The target is a bacterial PilZ domain-containing protein.

Target sequence: MMDSGAGNSAGSDRKGKADRQFHRDYVVLRAIMSINEETPVSCGLMDISVGGAKCKMDFGEPKEKDKILLFVEAIGFRGKGSVIRTYYTPTGLEVAIKFDELQKDIPGKMLQYKIRSHESKLWKKQRR

Starting minibinder sequence: SEEEYDRTVRRLLREGLRVAKDPGLSRDEKEAKFQEILEGAGDDYEMADMVAFFMYSYLDLLD

A model of the two together, with the target as the first chain:
């Protein structure tokens, strides 16, 4: 799978290559996060592994050592963890979460999600 | 819009959390109220699935 380079047709000479720096949508899946057992908020899952996750926050300000419940419906994941780092970036707050226990089924859950996503694209072409 | 989506999700999650934590409701009563809450997602089935996953998962964690 390749990015279809969005480069302008040749010769525009606009030097405007800087416009492409504006792509930072690292959000992979929608998620729900409860911080210290408070009302949950929606957020974006940027990355997930057996040991932790990285999330992009639209609401809430998790702090280091906060207790987290993370729910990612698309892969059937729920897990407990704590915030180990926070990063304020130009596009918002990102947080790194370390899971309380290794989540060994994550690779399988991610694989199943990718399979379902591919099949759904084939079916949507027909049904919609 | 994205803002409308976020407001709706937050409302449904708040309602779901309140129901899940209500000590006066049996599990069956909580699940019935969850179904009522999910109607708030309308035809947005992805939203409904996400909110449902949260509510039922959270309820299981309170065991």
């Amino acid at each position: 799978m390749m990015d279809s380079g969005a480069g302008n047709s040749a010769g525009s000479d606009r030097k405007g290559k800087a416009d492409r720096q504006f792509h930072r949508d690292y959000v992979v899946l929608r998620a729900i996060m409860s911080i210290n057992e408070e009302t949950p908020v929606s957020c974006g899952l940027m990355d997930i592994s057996v040991g932790g996750a990285k999330c992009k926050m639209d609401f809430g300000e998790p702090k280091e050592k906060d207790k987290i419940l993370l729910f990612v419906e698309a892969i059937g994941f729920r897990g407990k963890g704590s915030v180990i780092r926070t990063y304020y970036t130009p596009t918002g707050l990102e947080v790194a979460i370390k899971f309380d226990e290794l989540q060994k089924d994550i690779p399988g859950k991610m694989l199943q999600y990718k399979i379902r996503s591919h099949e759904s694209k084939l079916w949507k072409k027909q049904r919609r | 819009s994205e803002e409308e989506y976020d407001r709706t999700v937050r409302r449904l999650l708040r309602e779901g959390l309140r129901v899940a934590k209500d000590p006066g409701l049996s599990r069956d009563e909580k699940e019935a109220k969850f179904q009522e809450i999910l109607e708030g997602a309308g035809d947005d089935y992805e939203m409904a699935d996400m909110v449902a996953f949260f509510m039922y998962s959270y309820l299981d964690l309170l065991d």

All structures and effects described here are computational predictions of the binding interface, not measurements.

## Design 1

Binder F53 packs against target F71, V72, E73, G76 and F77, and binder F54 against target I32, P40 and F71. Is the F53->W + F54->L variant a stronger binder than the starting design?

Prediction: No, weaker. No reliable pose emerges. This largely nonpolar patch may suit the shape of phenylalanine better than a bulkier ring or a smaller, branched chain. The starting design remains the current lead.

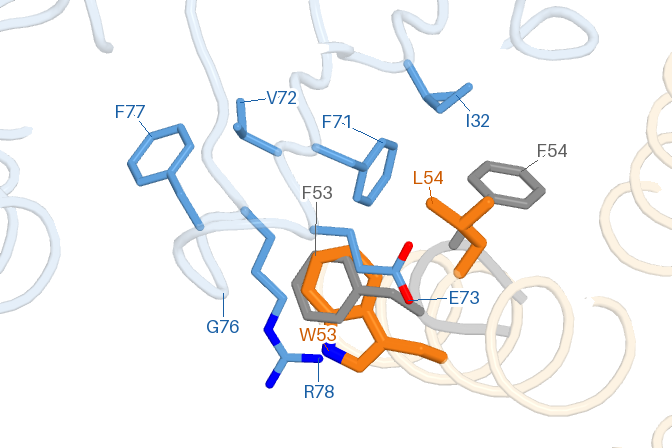
F53->W + F54->L near target I32, F71 and F77, with old side chains gray, new ones orange and target residues blue. In every panel, a dashed line is a polar contact in that particular model; a bond that most other predictions lack is treated as absent in the text.

## Design 2

Binder R10 rests on target F59, while binder F54 covers target I32, P40 and F71. Which direction does binding move with R10->K + F54->S?

Prediction: Downward, with no dependable pose. Lysine keeps the positive charge, so the likelier cost is replacing a hydrophobic ring with a small, polar serine.

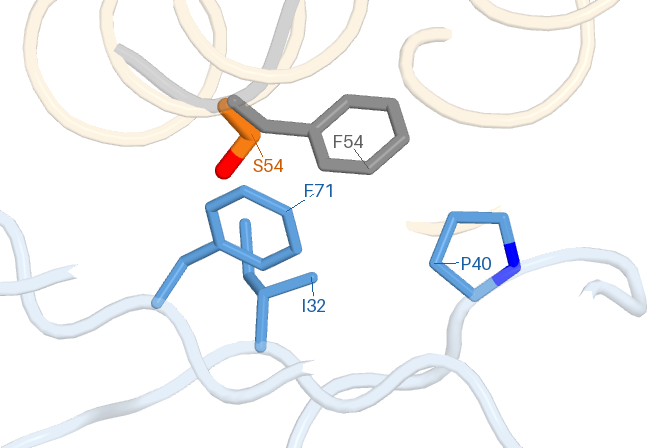
F54->S, overlaid on the earlier pose, with target I32, P40 and F71.

## Design 3

Binder D6 touches target F59 and lies near the like-charged target D58. Binder F53 spans target F71 to E73, G76 and F77. True or false: D6->N + F53->G strengthens binding.

Prediction: False; binding gets weaker, and the binder's placement is uncertain. Glycine removes a broad packing surface and tends to destabilize helices, which could outweigh any relief of charge repulsion.

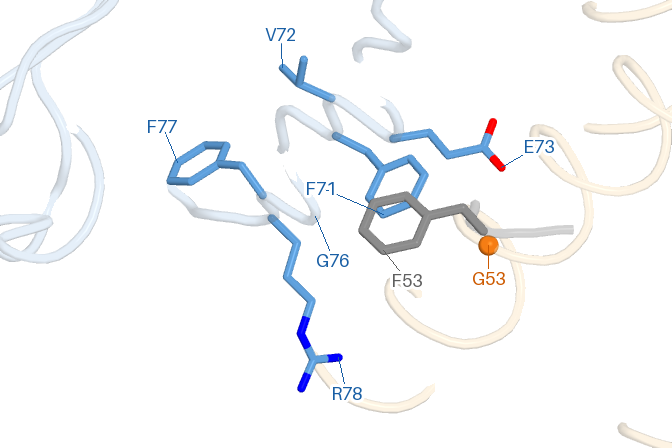
F53->G beside target F71, V72, E73 and F77.

## Design 4

Binder L13 sits against target I32 and P40, and binder Y58 against target L69. What's the binding verdict on L13->W + Y58->S?

Prediction: Unfavorable: weaker binding, without a trustworthy pose. Tryptophan may crowd the target's strands, while serine is probably too short to reach its L69.

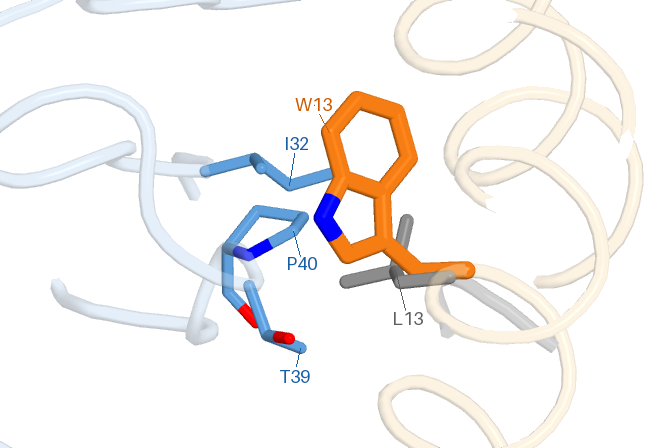
L13->W, overlaid on the earlier pose, with target I32, T39 and P40.

## Design 5

Binder L17 touches target T39 and P40, binder D49 lies near the like-charged target E73, and binder F53 covers the patch around target F71. Does L17->V + D49->S + F53->G damage the interface?

Prediction: Yes, binding likely suffers. The pose is unresolved. Losing the F53 ring is a plausible cause, shared with design 3, and could mask the effects of the other mutations.

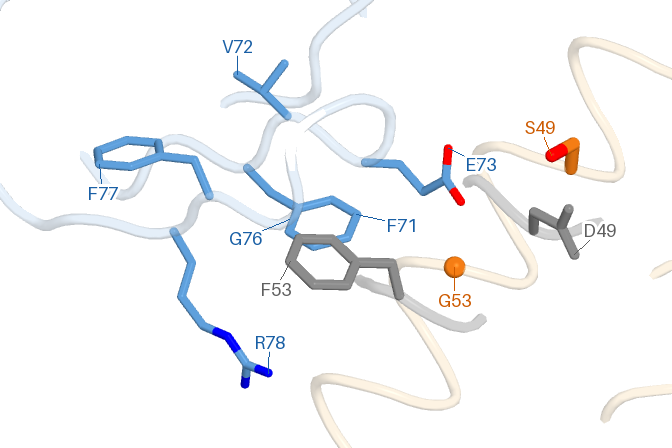
F53->G + D49->S near target F71, E73 and F77.

## Design 6

Binder L13 contacts target I32 and P40, and binder M50 contacts target I32 and E73. Is the L13->H + M50->Q variant a stronger binder than the current lead?

Prediction: No, about equivalent. With no convincing pose, contacts cannot explain why two more polar side chains make so little difference. Neither is kept.

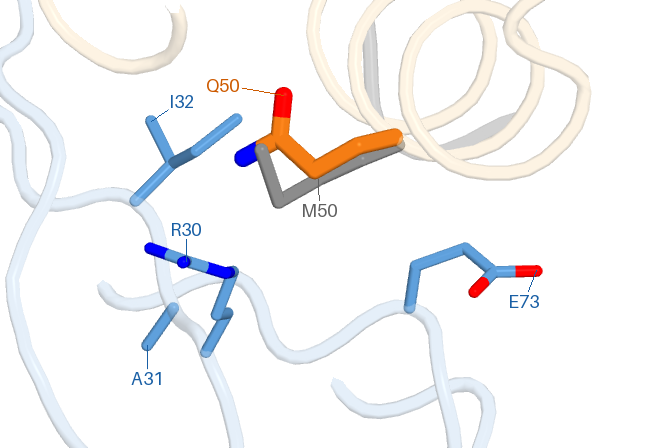
M50->Q, overlaid on the earlier pose, with target R30, I32 and E73.

## Design 7

Binder F54 lies on target I32, P40 and F71, and binder Y58 on target L69. Which way does binding move with F54->Q + Y58->N?

Prediction: Downward. The complex has no reliable arrangement. Two polar amides are probably poor substitutes for aromatic rings over these hydrophobic residues.

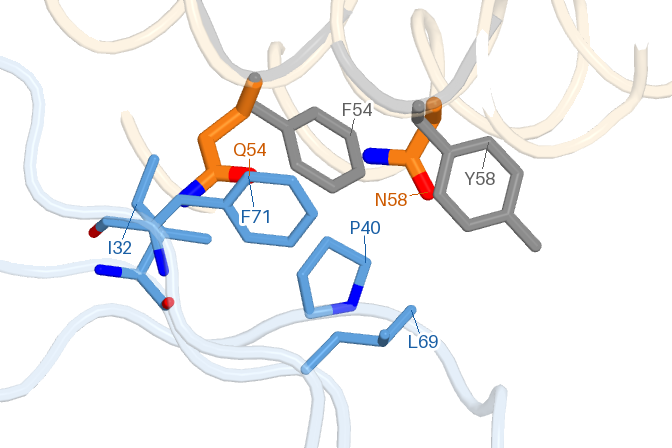
F54->Q + Y58->N, overlaid on the earlier pose, with target I32, P40, L69 and F71.

## Design 8

Binder D6 and R10 both touch target F59. Binder S57 packs on target F71 and R78, with a backbone hydrogen bond to the latter. True or false: D6->L + R10->V + S57->Q strengthens binding.

Prediction: False; binding weakens, and the pose is in doubt. Glutamine may be too long for the space at binder position 57, though any of the three could be responsible.

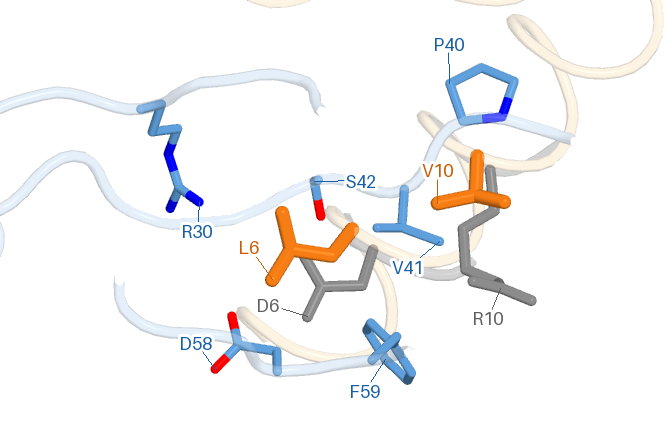
D6->L + R10->V, overlaid on the earlier pose, with target S42, D58 and F59.

## Design 9

Binder E3 has no lasting target contact, binder Y5 packs on target R30, and binder D6 sits by target D58 and F59. What's the verdict on E3->R + Y5->F + D6->N?

Prediction: Favorable: stronger binding. Binder R3 still makes no steady contact, and F5 keeps the packing on target R30. Binder N6 hydrogen-bonds to target S42 and D58. Elsewhere, binder E46 gains a salt bridge to target R30, while binder M50 loses target E73 and binder Y58 loses target L69.

Trading repulsion between two acids for hydrogen bonds is a likely benefit, although that mutation is never tested alone. All three carry forward as the current lead.

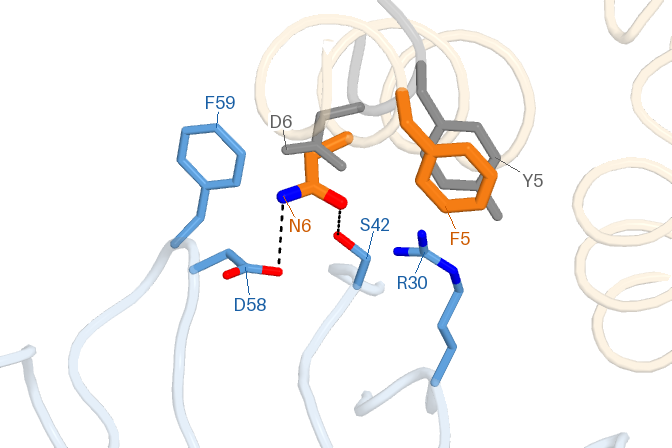
D6->N + Y5->F with target R30, S42, D58 and F59.

## Design 10

Binder M50 now packs on target R30 and I32, and binder F53 reaches from target F71 to R78. Does M50->H + F53->S harm the interface?

Prediction: Yes, binding likely suffers badly. No credible pose is found. Both mutations make hydrophobic positions more polar, and serine can probably replace little of the ring's packing.

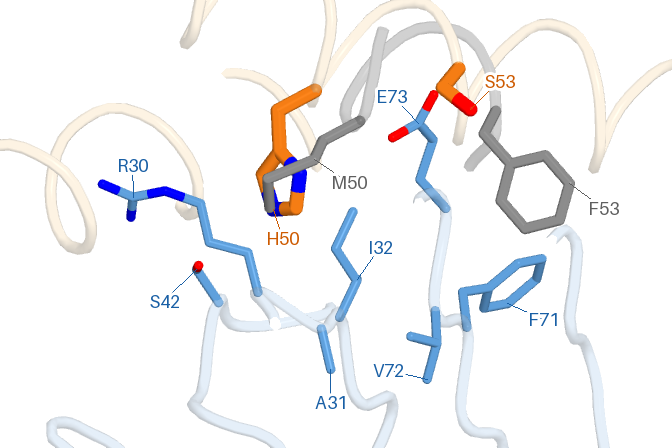
F53->S + M50->H near target R30, I32, F71 and E73.

## Design 11

Binder R10 touches target F59, and binder D49 lies against target E73. Is the R10->M + D49->Y variant a stronger binder than the current lead?

Prediction: No, far weaker, with no settled pose. Tyrosine removes a charge repulsion but may be too bulky beside target E73. The contribution of the methionine is unclear.

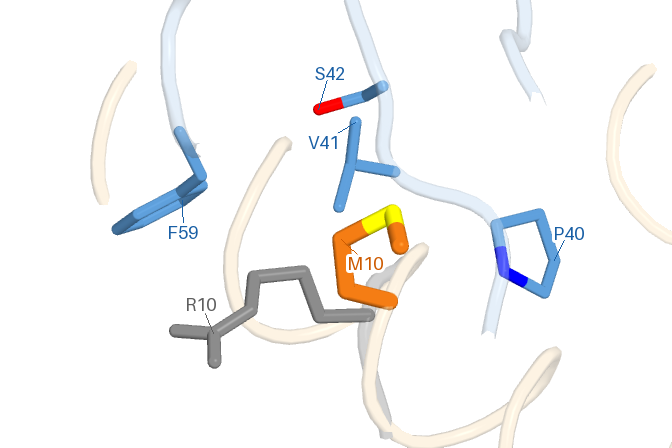
R10->M, overlaid on the earlier pose, with target V41, S42 and F59.

## Design 12

Binder R10 contacts target F59, binder R14 contacts target T39, and binder M50 contacts target R30 and I32. Where does binding go with R10->I + R14->H + M50->E?

Prediction: Sharply downward, and the pose is unreliable. Although glutamate might pair with target R30, it would also put a charge against the target's hydrophobic I32 and near its acidic E73. The other two mutations may add to the loss.

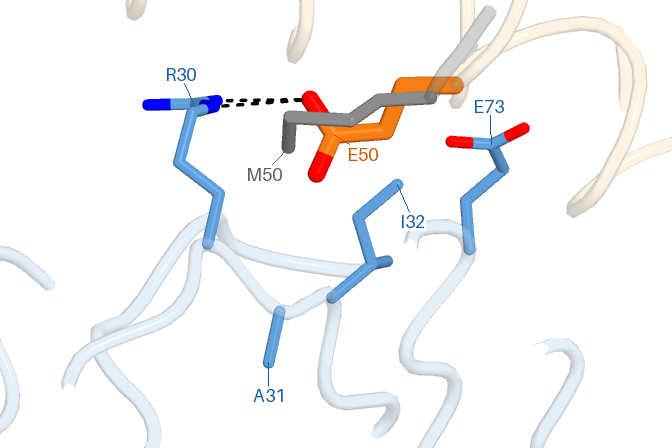
M50->E with target R30, A31, I32 and E73.

## Design 13

Binder E2 forms a salt bridge with target R30, and binder K21 only grazes target E37. True or false: E2->L + K21->R strengthens binding.

Prediction: False; binding gets weaker. No pose is well supported. Leucine cannot form the salt bridge, a likelier cost than exchanging two basic residues at the rim.

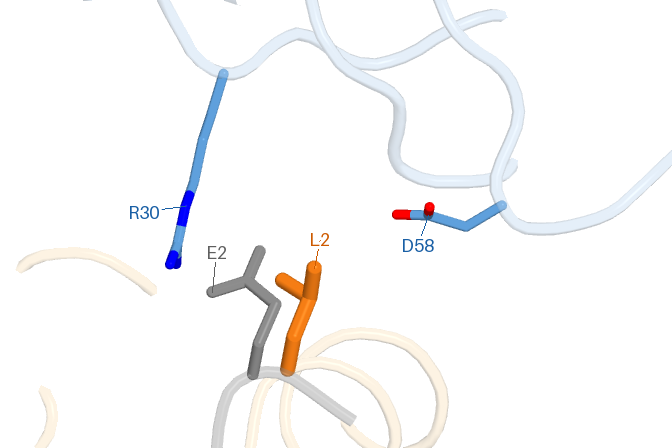
E2->L near target R30 and D58.

## Design 14

Binder L17 packs on target T39, and binder D49 presses against the like-charged target E73. What's the binding verdict on L17->V + D49->S?

Prediction: Favorable: much stronger binding. Binder V17 packs on target P40, binder S49 touches target E73 without the repulsion, and binder N6 gains contact with target F59. Removing the charge without adding bulk probably helps, and valine may also fit more closely.

Design 5 contains the same pair, which points to F53->G as its problem, although the parent design differs too. Both mutations join the current lead.

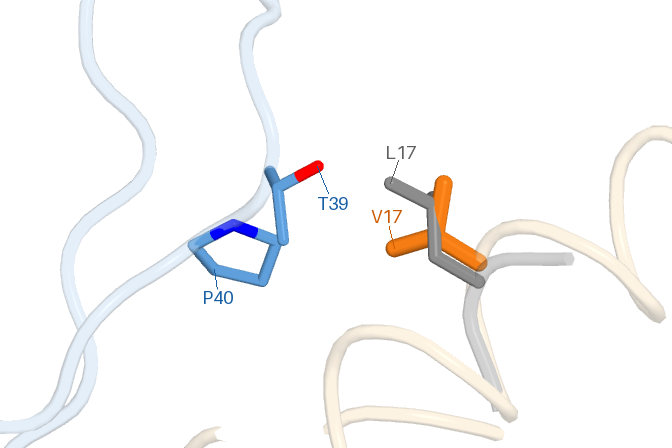
L17->V with target T39 and P40.

## Design 15

Binder M50 rests on target R30 and I32. Binder S57 touches target F71 and has a backbone hydrogen bond to target R78. Does M50->D + S57->T damage the interface?

Prediction: Yes, binding likely suffers severely. The binder's position is uncertain. As in design 12, an acid may be unwelcome beside target I32, and threonine's extra methyl could crowd target F71.

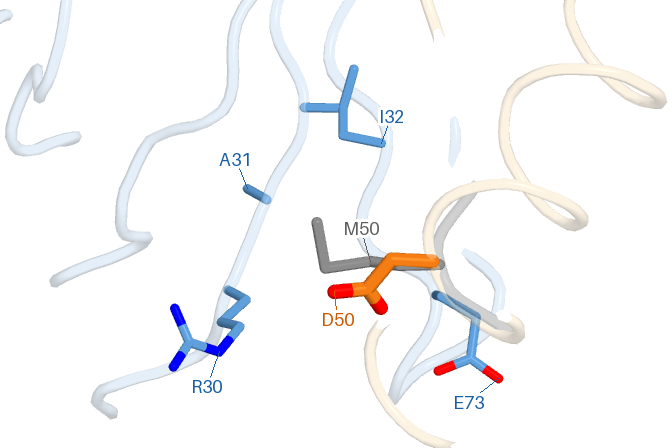
M50->D, overlaid on the earlier pose, with target R30, I32 and E73.

## Design 16

Binder R10 packs on target V41 and F59, and binder L13 on target I32, P40 and V41. Is the R10->S + L13->A variant a stronger binder than the current lead?

Prediction: Yes, far stronger. Binder S10 hydrogen-bonds to the backbone of target S42, and binder A13 touches target P40. Binder V9 gains packing on target I32 and S42, and binder N6 on target S42. Binder E2 is no longer close to the acidic target D58, while binder R14 loses target T39.

Two smaller side chains probably let the first helix settle closer to the target's strand. None of the earlier replacements at position 10 (K, V, M or I) offers a short hydroxyl side chain. The credit belongs to the pair, which joins the current lead.

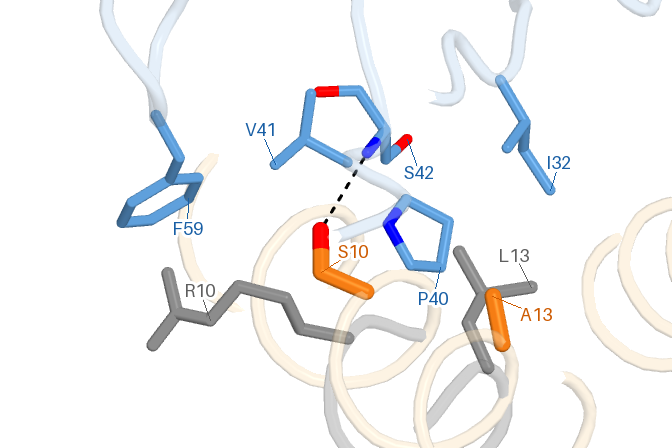
R10->S + L13->A with target I32, P40, S42 and F59.

## Design 17

Binder G24 lies in a loop with no steady target contact, and binder M50 packs on target R30, A31 and I32. Which direction does binding move with G24->S + M50->F?

Prediction: Downward. Binder S24 stays clear of the target, while binder F50 keeps the methionine's partners and adds target E73. Binder S49 switches from packing on that glutamate to hydrogen-bonding with it, and binder E46 loses its packing on target R30. These contacts do not clearly explain the decline. The rigid ring may fit less well, or the loop may need glycine's flexibility.

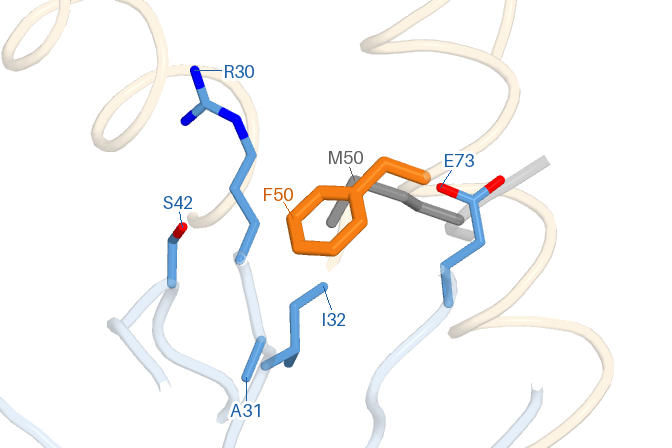
M50->F with target R30, A31, I32 and E73.

## What this target wants

Design 16 is the best overall, with a confidently modelled interface and far stronger predicted binding than the start. It carries E3->R + Y5->F + D6->N + R10->S + L13->A + L17->V + D49->S.

Final sequence: SEREFNRTVSRLAREGVRVAKDPGLSRDEKEAKFQEILEGAGDDYEMASMVAFFMYSYLDLLD

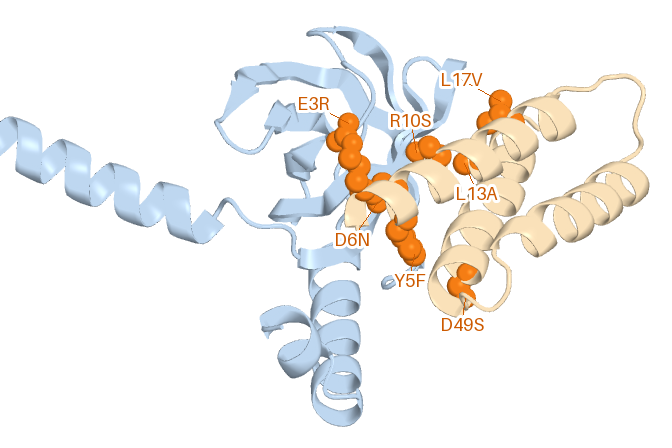
The whole final complex, with the target pale blue, the binder pale orange and side chains that differ from the start as orange spheres.

On the binder's third helix, the predictions favor keeping a hydrophobic face: F53 and F54 over target I32, P40 and F71 to F77, flexible M50 beside target I32, and Y58 and L61 on target L69 and F71. Small, neutral serines suit binder positions 49 and 57.

On the first helix, they favor compact side chains: N6 and S10 to hydrogen-bond with target S42 (N6 also with target D58), and V9, A13 and V17 to pack along target I32 and P40. Binder E2 and E46 supply salt bridges to target R30, with binder F5 packed against it.

Because every design changes several residues, the lessons for single positions are inferences. With that caution, the predictions argue against replacing binder F53, F54 or Y58, placing acids at positions 6, 49 or 50, adding bulk at 13, 49 or 57, and giving up the E2 salt bridge.